Researcher: The target is a HigA-family addiction module antidote protein from Pararobbsia silviterrae: MANSEFIHPGVIVRQHCLERFNLSVTEAAAALGVSRQALTNLLGGKASISPEMALRLDKAFGGGAETWLQRQLLHDLAKARLRLNELNGVRMVTEQQSSLF

The starting binder is a nanobody: DVQLVESGGGLVQPGGSLRLSCAASGDILSIEEMGWYRQAPGKQRELVATIFINGLKLYADSVKGRFTISRDNAKNTVYLQMNSLRPEDTAVYYCNALLKSRSEPPRFYWGQGTLVTVSS

This is the structural model for those sequences.
């Protein structure tokens, strides 16, 4: 089995934000201005980092909103690539060749 | 065990250049990103630059156009070329990597830091 799955960004939020600042889930959710359940879902990998959440993470904990979104993108794309065979029926669209010479 | 070892810090005059290197070693399965953070006295650690496995590079606004991040995948090494250095670039620079190892759950790893001082 290929072990190519990218790390879910929730792992990074737990380590870089909660553990770094010694925060409980309740305290970190308060800092982010979100419900405890919303943060729990993100930490457990059940929710994605939206652009708004990326801005909240950046404002509360730093690291850059674009960086948070890039981590989410890489995770999502890696997950989609594991289902590569489900993209059958997709064809390359080619440009019509020009004979201007 | 995974280790990150930085080198290249030092004292340099304003307008000067330095190149930092950081090599990751150990039983590494994959590295999803490598980058550089810095911490000046009395300030929080801040992102300087990061490079992702897909080649995308992100920079802090304060260093865009002056710093360049690059990576040698064969050596698991990241570099930071720092040009046009200013006194406000003075900080301890930390290498970091987000990686999977055989011996530990996936996590951030950090180097010990290398001091960059920009002073006349």
């Amino acid at each position: 089995m290929a072990n190519s799955e990218f790390i879910h960004p929730g792992v990074i939020v737990r380590q870089h934000c909660l553990e770094r600042f010694n925060l409980s889930v309740t305290e970190a959710a308060a800092a982010l201005g979100v419900s405890r359940q919303a943060l729990t879902n993100l930490l457990g990998g059940k929710a994605s980092i939206s652009p708004e959440m990326a801005l909240r993470l950046d404002k509360a904990f730093g690291g850059g909103a674009e960086t948070w979104l890039q981590r989410q993108l890489l995770h999502d794309l890696a997950k989609a690539r594991l289902r590569l065979n489900e993209l059958n029926g997709v064809r390359m669209v080619t440009e019509q060749q020009s004979s201007l010479f | 065990d995974v280790q990150l070892v930085e080198s290249g810090g030092g004292l340099v005059q304003p307008g000067g250049s330095l190149r930092l290197s950081c090599a990751a070693s150990g039983d590494i399965l994959s590295i999803e990103e490598m980058g550089w953070y810095r911490q000046a006295p009395g300030k929080q650690r801040e992102l300087v630059a990061t490079i992702f496995i897909n080649g995308l590079k992100l920079y802090a606004d304060s260093v865009k156009g002056r710093f360049t991040i690059s990576r040698d995948n064969a050596k698991n090494t990241v570099y930071l070329q720092m040009n046009s250095l200013r006194p406000e670039d003075t900080a301890v620079y930390y290498c970091n990597a987000l990686l999977k190892s055989r011996s530990e759950p996936p996590r951030f790893y950090w180097g010990q830091g290398t001091l960059v001082t920009v002073s006349s």

Where does it sit?

Modeller: Across the target's N-terminal loop, around F6 and I7, and helical surfaces bearing I12 to H16 and E66 to L74. Numbering is sequential along each chain, not an antibody scheme. All structures and binding effects here are computed, not measured.

Researcher: Binder E32 in CDR1 touches target F6 and I7, hydrogen-bonding to I7's backbone. In CDR2, T50 grazes target T67, while F52 rests on target T67, Q70 and L74. Briefly, E32Q/T50I/F52I and binding?

Modeller: Predicted to impair it. No reliable pose emerges, so contacts cannot identify the culprit.

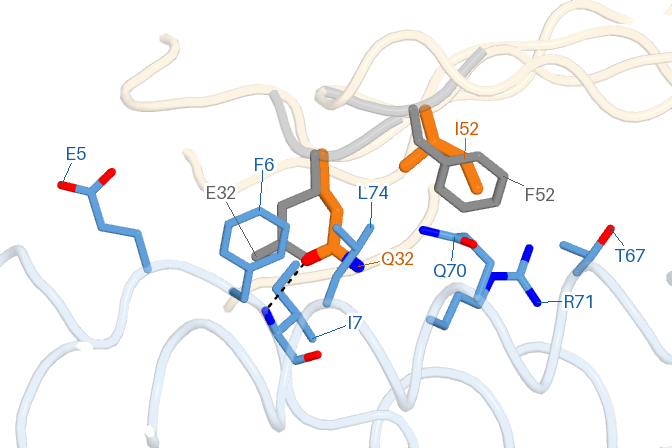
E32Q and F52I near target F6, I7 and Q70, with old side chains gray, new ones orange and target residues blue. These views use one predicted model apiece and draw its polar contacts as dashes; some don't hold up in repeat predictions, and the text doesn't count them.

Researcher: Binder L58 in CDR2 contacts target E66 and T67. F108 in CDR3 meets target I12, H16 and R71, with a backbone hydrogen bond to Q15. If I introduce F52W/L58R/F108I, does binding go down?

Modeller: Yes, predicted binding drops sharply, with no dependable placement. Extra bulk or charge in CDR2 may fit poorly.

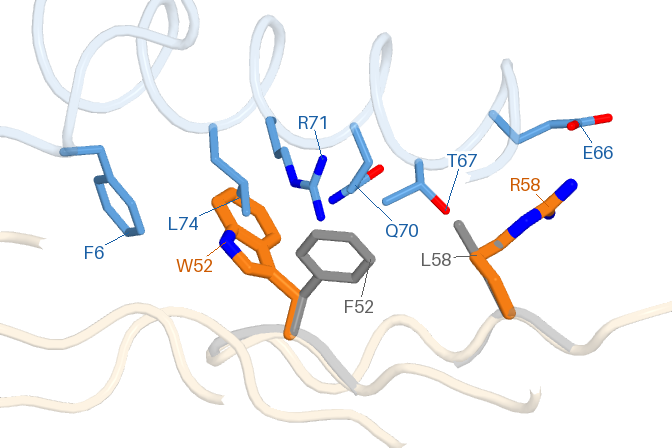
F52W and L58R overlaid on the earlier pose, near target E66, T67 and Q70.

Researcher: Binder L29 in CDR1 has no steady contact, unlike E32 and F108. Does L29Q/E32Q/F108L strengthen the hold?

Modeller: No, predicted binding stays roughly level. Q32 touches only target I7, without the hydrogen bond. L108 loses target R71 but keeps its other partners, and binder Y37 gains target G63. Leucine seems an adequate hydrophobic substitute here.

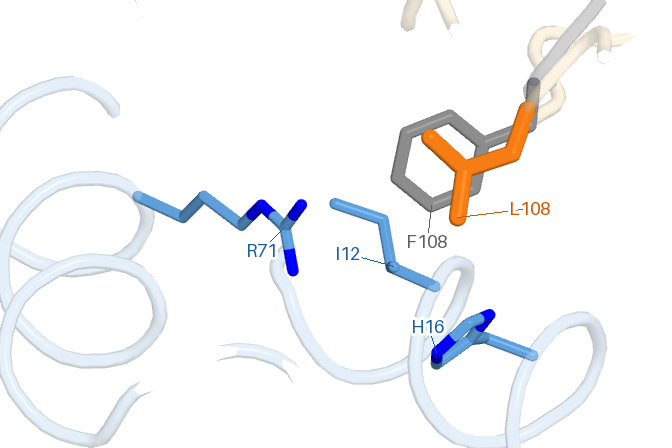
F108L beside target I12, H16 and R71.

Researcher: Binder R107 in CDR3 only brushes target I7 and Q15. Does R107G make it stick better?

Modeller: Yes, modelled binding improves, and this candidate becomes the incumbent, the design to build on. G107 skims target I7, V11 and Q15, while binder P106 gains a backbone hydrogen bond to Q15. Glycine's flexibility probably lets the loop settle against the helix.

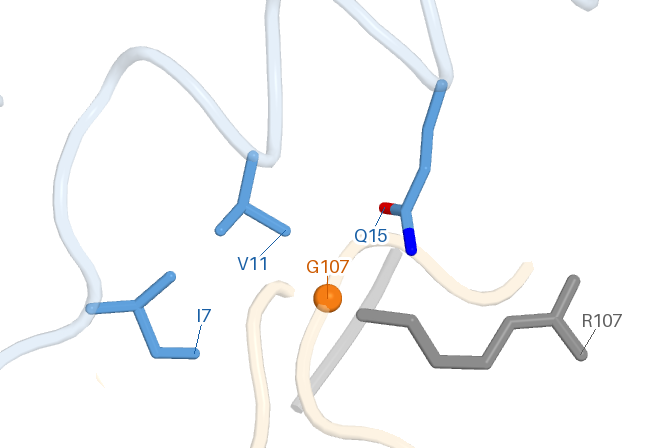
R107G beside target I7, V11 and Q15.

Researcher: Binder F52 and L58 together cover target E66, T67, Q70 and L74. Should F52G/L58V go into affinity maturation?

Modeller: No, it is predicted to undermine binding severely. The pose is uncertain, but shrinking both side chains plausibly strips away packing against that helix.

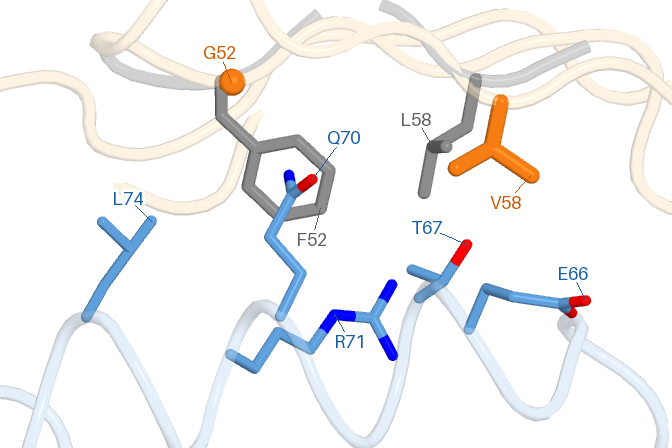
F52G and L58V near target E66, T67, Q70 and L74.

Researcher: Binder E33 in CDR1 forms a salt bridge with target R71. Does E33Y make a weaker binder?

Modeller: Yes, much weaker in prediction, with no trustworthy pose. Tyrosine is neutral and larger, so lost charge pairing or crowding could be responsible.

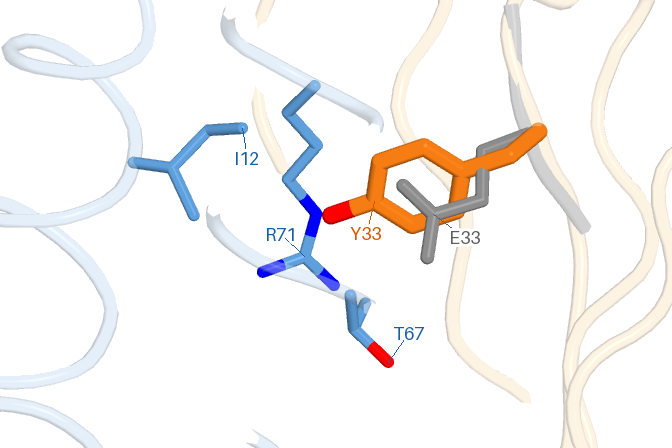
E33Y overlaid on the earlier pose, near target I12, T67 and R71.

Researcher: Binder L98 in CDR3 lies against target I7 and I12, while L58 and F108 contact the helices. L58F/L98V/F108S and binding?

Modeller: Expected to impair it greatly. The candidate finds no convincing position. Serine may leave target I12 poorly covered, though no replacement is isolated.

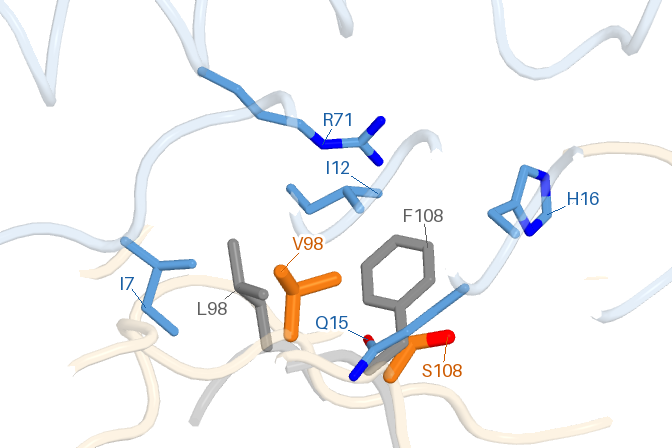
F108S and L98V overlaid on the earlier pose, near target I7, I12 and H16.

Researcher: Binder P106 touches target I7 and bonds to Q15, E33 pairs with target R71, and F52 covers that same helix. With E33R/F52L/P106T, does binding go down?

Modeller: Yes, computed binding falls steeply. Placement is unresolved, but arginine facing target R71 could turn attraction into repulsion.

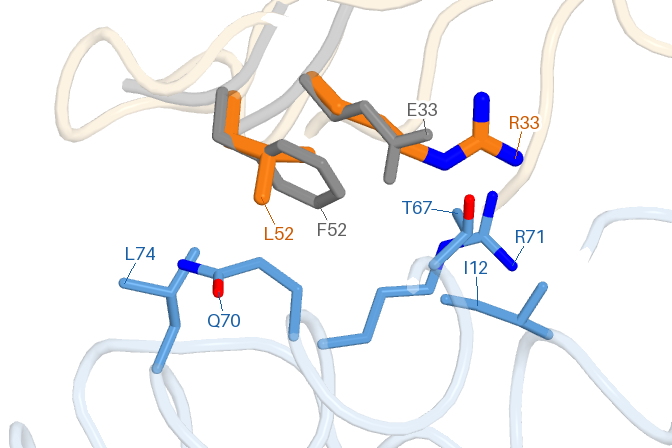
F52L and E33R overlaid on the earlier pose, near target Q70, R71 and L74.

Researcher: Binder K100 in CDR3 hydrogen-bonds to target E5's backbone and leans on I7. Does K100Y strengthen the hold?

Modeller: No, predicted binding gets far weaker. Y100 contacts target F6 and I7 and bonds to I7's backbone, exactly the interactions binder E32 now loses. Binder R45 also approaches the like-charged target R20. The ring seems to displace a useful neighbour.

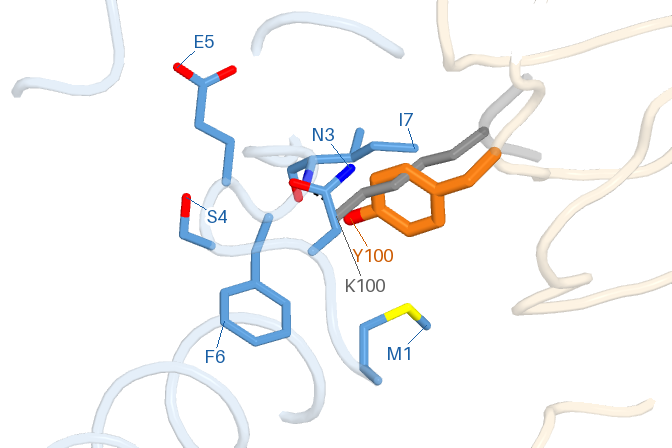
K100Y beside target E5, F6 and I7.

Researcher: Binder F52 rests on target T67, Q70 and L74. Does F52Y make it stick better?

Modeller: No, modelled binding is much worse. Y52 loses target T67, and binder R45 again nears target R20. The added hydroxyl may be hard to accommodate against this helix.

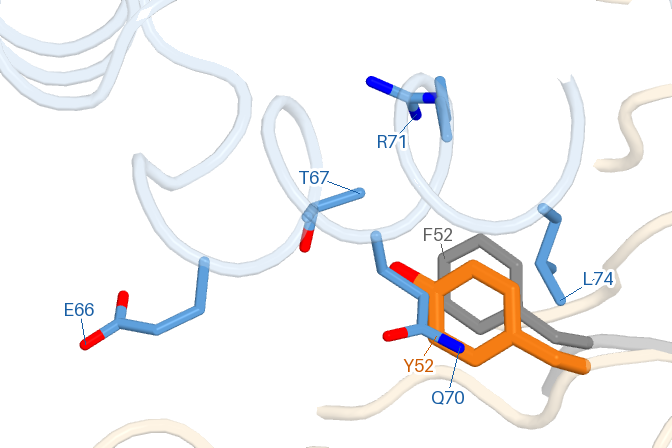
F52Y beside target T67, Q70 and L74.

Researcher: Should F52M/F108L, replacing the binder's rings against target T67 and I12 respectively, go into maturation?

Modeller: No, it is expected to undermine binding. M52 loses target T67 and L108 loses target R71, although binder L58 gains target Q70. Since an earlier candidate tolerates F108L, methionine is the likelier cause.

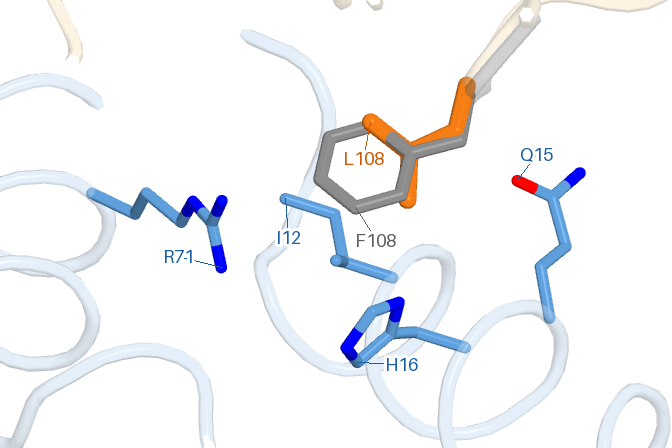
F108L beside target I12, Q15, H16 and R71.

Researcher: Does F108Q alone, removing the ring against target I12, H16 and R71, make a weaker binder?

Modeller: Not weaker, just about equivalent in prediction, so the incumbent stays. Q108 keeps target I12 and the backbone bond to Q15, and hydrogen-bonds to target H16, which binder W110 stops touching. The new polar interaction may offset lost packing.

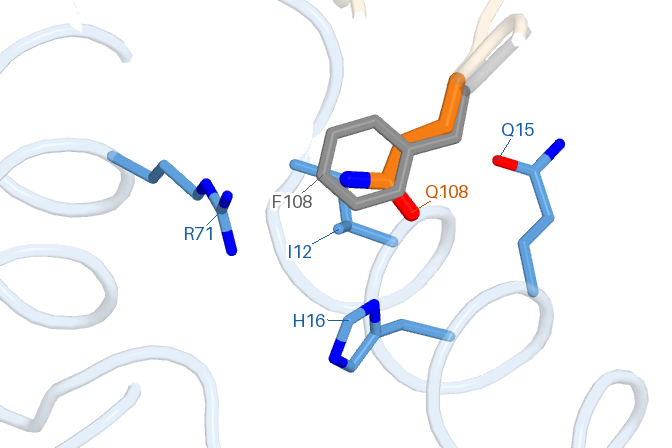
F108Q beside target I12, Q15 and H16.

Researcher: Binder L56 in CDR2 touches target Q70, and K100 engages target E5 and I7. Briefly, L56I/K100Q and binding?

Modeller: Predicted to improve it, so both join R107G in the incumbent. Both residues keep the same partners, including the hydrogen bond to target E5's backbone, which evidently needs no positive charge. The contacts do not explain the gain.

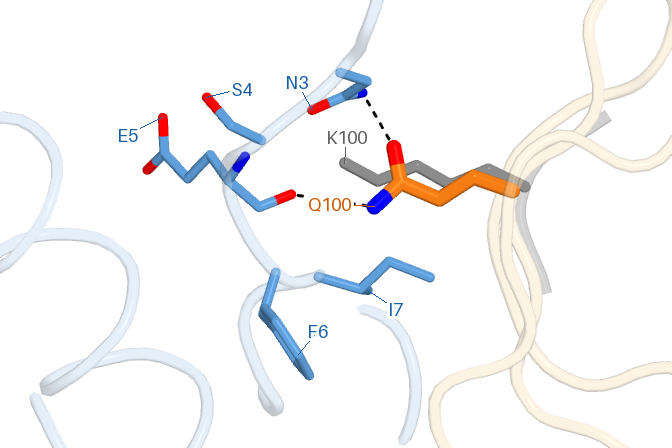
K100Q beside target E5 and I7.

Researcher: Binder L29 and S30 in CDR1 lack steady contacts, while L98 touches target I7 and I12. If I introduce L29F/S30I/L98V, does binding go down?

Modeller: No, predicted binding goes up, and all three enter the incumbent. F29 reaches target M1, I30 meets target F6, and V98 keeps only target I12. Binder I53 gains target L74, while binder F108 loses target R71. Wider hydrophobic coverage of the N-terminal loop probably helps, though the credit cannot be divided.

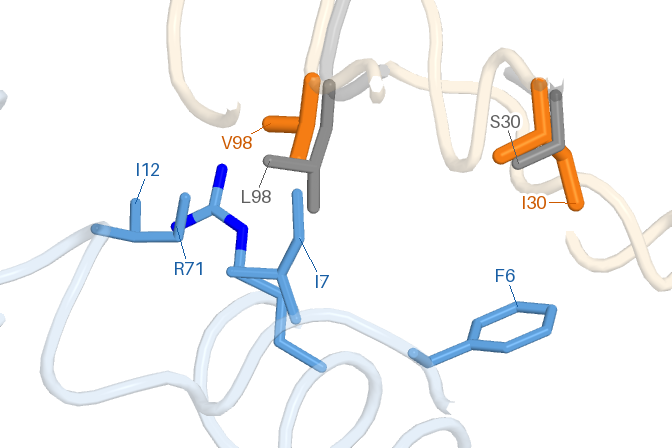
L98V and S30I near target F6, I7 and I12.

Researcher: In CDR3, binder L99 grazes target I7, G107 skims target I7, I12 and Q15, and F108 covers target I12 and H16. Does L99I/G107F/F108N strengthen the hold?

Modeller: No, computed binding gets much weaker, without a credible pose. Replacing glycine with a bulky ring might disrupt the loop's fit.

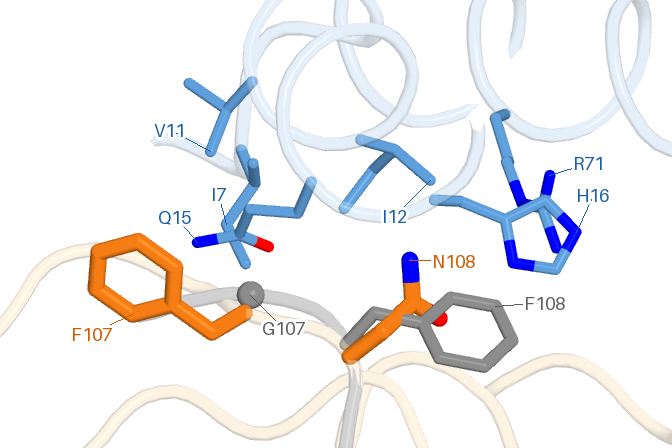
F108N and G107F overlaid on the earlier pose, near target I12, Q15 and H16.

Researcher: Binder E32 and Q100 bond to the target's backbone at I7 and E5 respectively. Does E32I/Q100Y make it stick better?

Modeller: No, predicted binding is far worse. Y100 contacts target E5, F6 and I7 and bonds to their backbones, but I32 keeps only target F6, which binder I30 loses. Tyrosine's extra contacts again seem to come at its neighbours' expense, and isoleucine's side chain cannot hydrogen-bond.

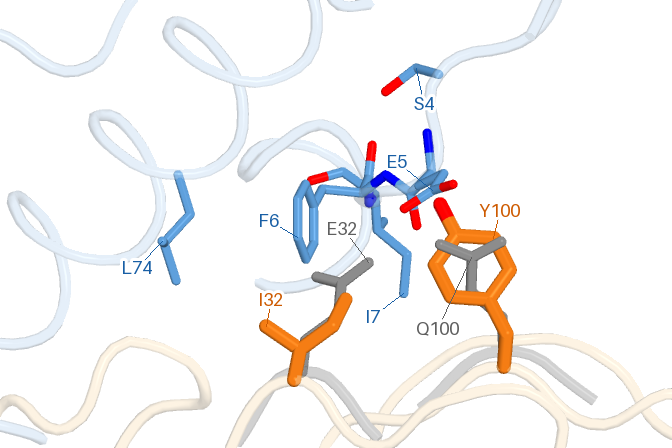
Q100Y and E32I near target E5, F6 and I7.

Researcher: Binder V98 touches target I12, and L99 brushes target I7. Should V98W/L99V go into maturation?

Modeller: No, it is predicted to undermine binding badly. No clear pose forms, and tryptophan is plausibly too large for a space that accepts leucine or valine.

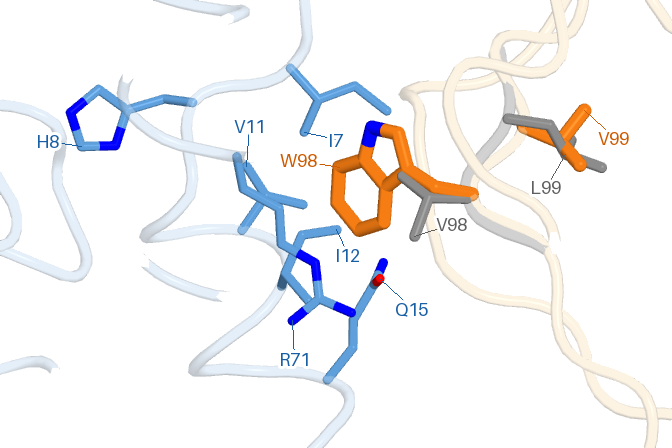
V98W and L99V overlaid on the earlier pose, near target I7 and I12.

Researcher: Which design is best overall?

Modeller: The incumbent carrying L29F/S30I/L56I/L98V/K100Q/R107G, with a confidently modelled interface and far better predicted binding than the start: DVQLVESGGGLVQPGGSLRLSCAASGDIFIIEEMGWYRQAPGKQRELVATIFINGIKLYADSVKGRFTISRDNAKNTVYLQMNSLRPEDTAVYYCNAVLQSRSEPPGFYWGQGTLVTVSS

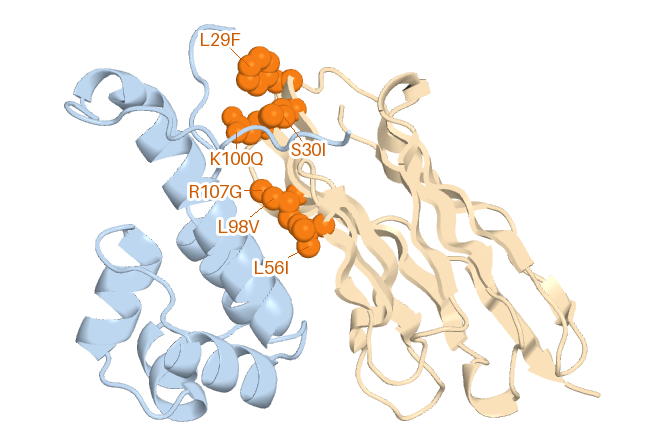
The final complex, with the target pale blue, the binder pale orange and side chains differing from the start as orange spheres.

Researcher: What does this target want from a binder?

Modeller: Along the target's E66 to L74 helix, the predictions favor phenylalanine at binder position 52, aliphatic neighbours at 56 and 58, and acidic E33 opposite target R71. Every candidate replacing F52 or E33 fares worse.

At the target's N-terminal loop, they favor hydrophobic binder residues at 29 and 30, with polar E32 and Q100 bonding to the target's backbone. Near target I12 and Q15, they favor a modest aliphatic residue at binder 98 and glycine at 107. Binder 108 can accept leucine or glutamine, both preserving contact with target I12 and the backbone bond to Q15.

They argue against tyrosine at binder 33, 52 or 100 and, less certainly because other replacements accompany them, large rings at 98 or 107.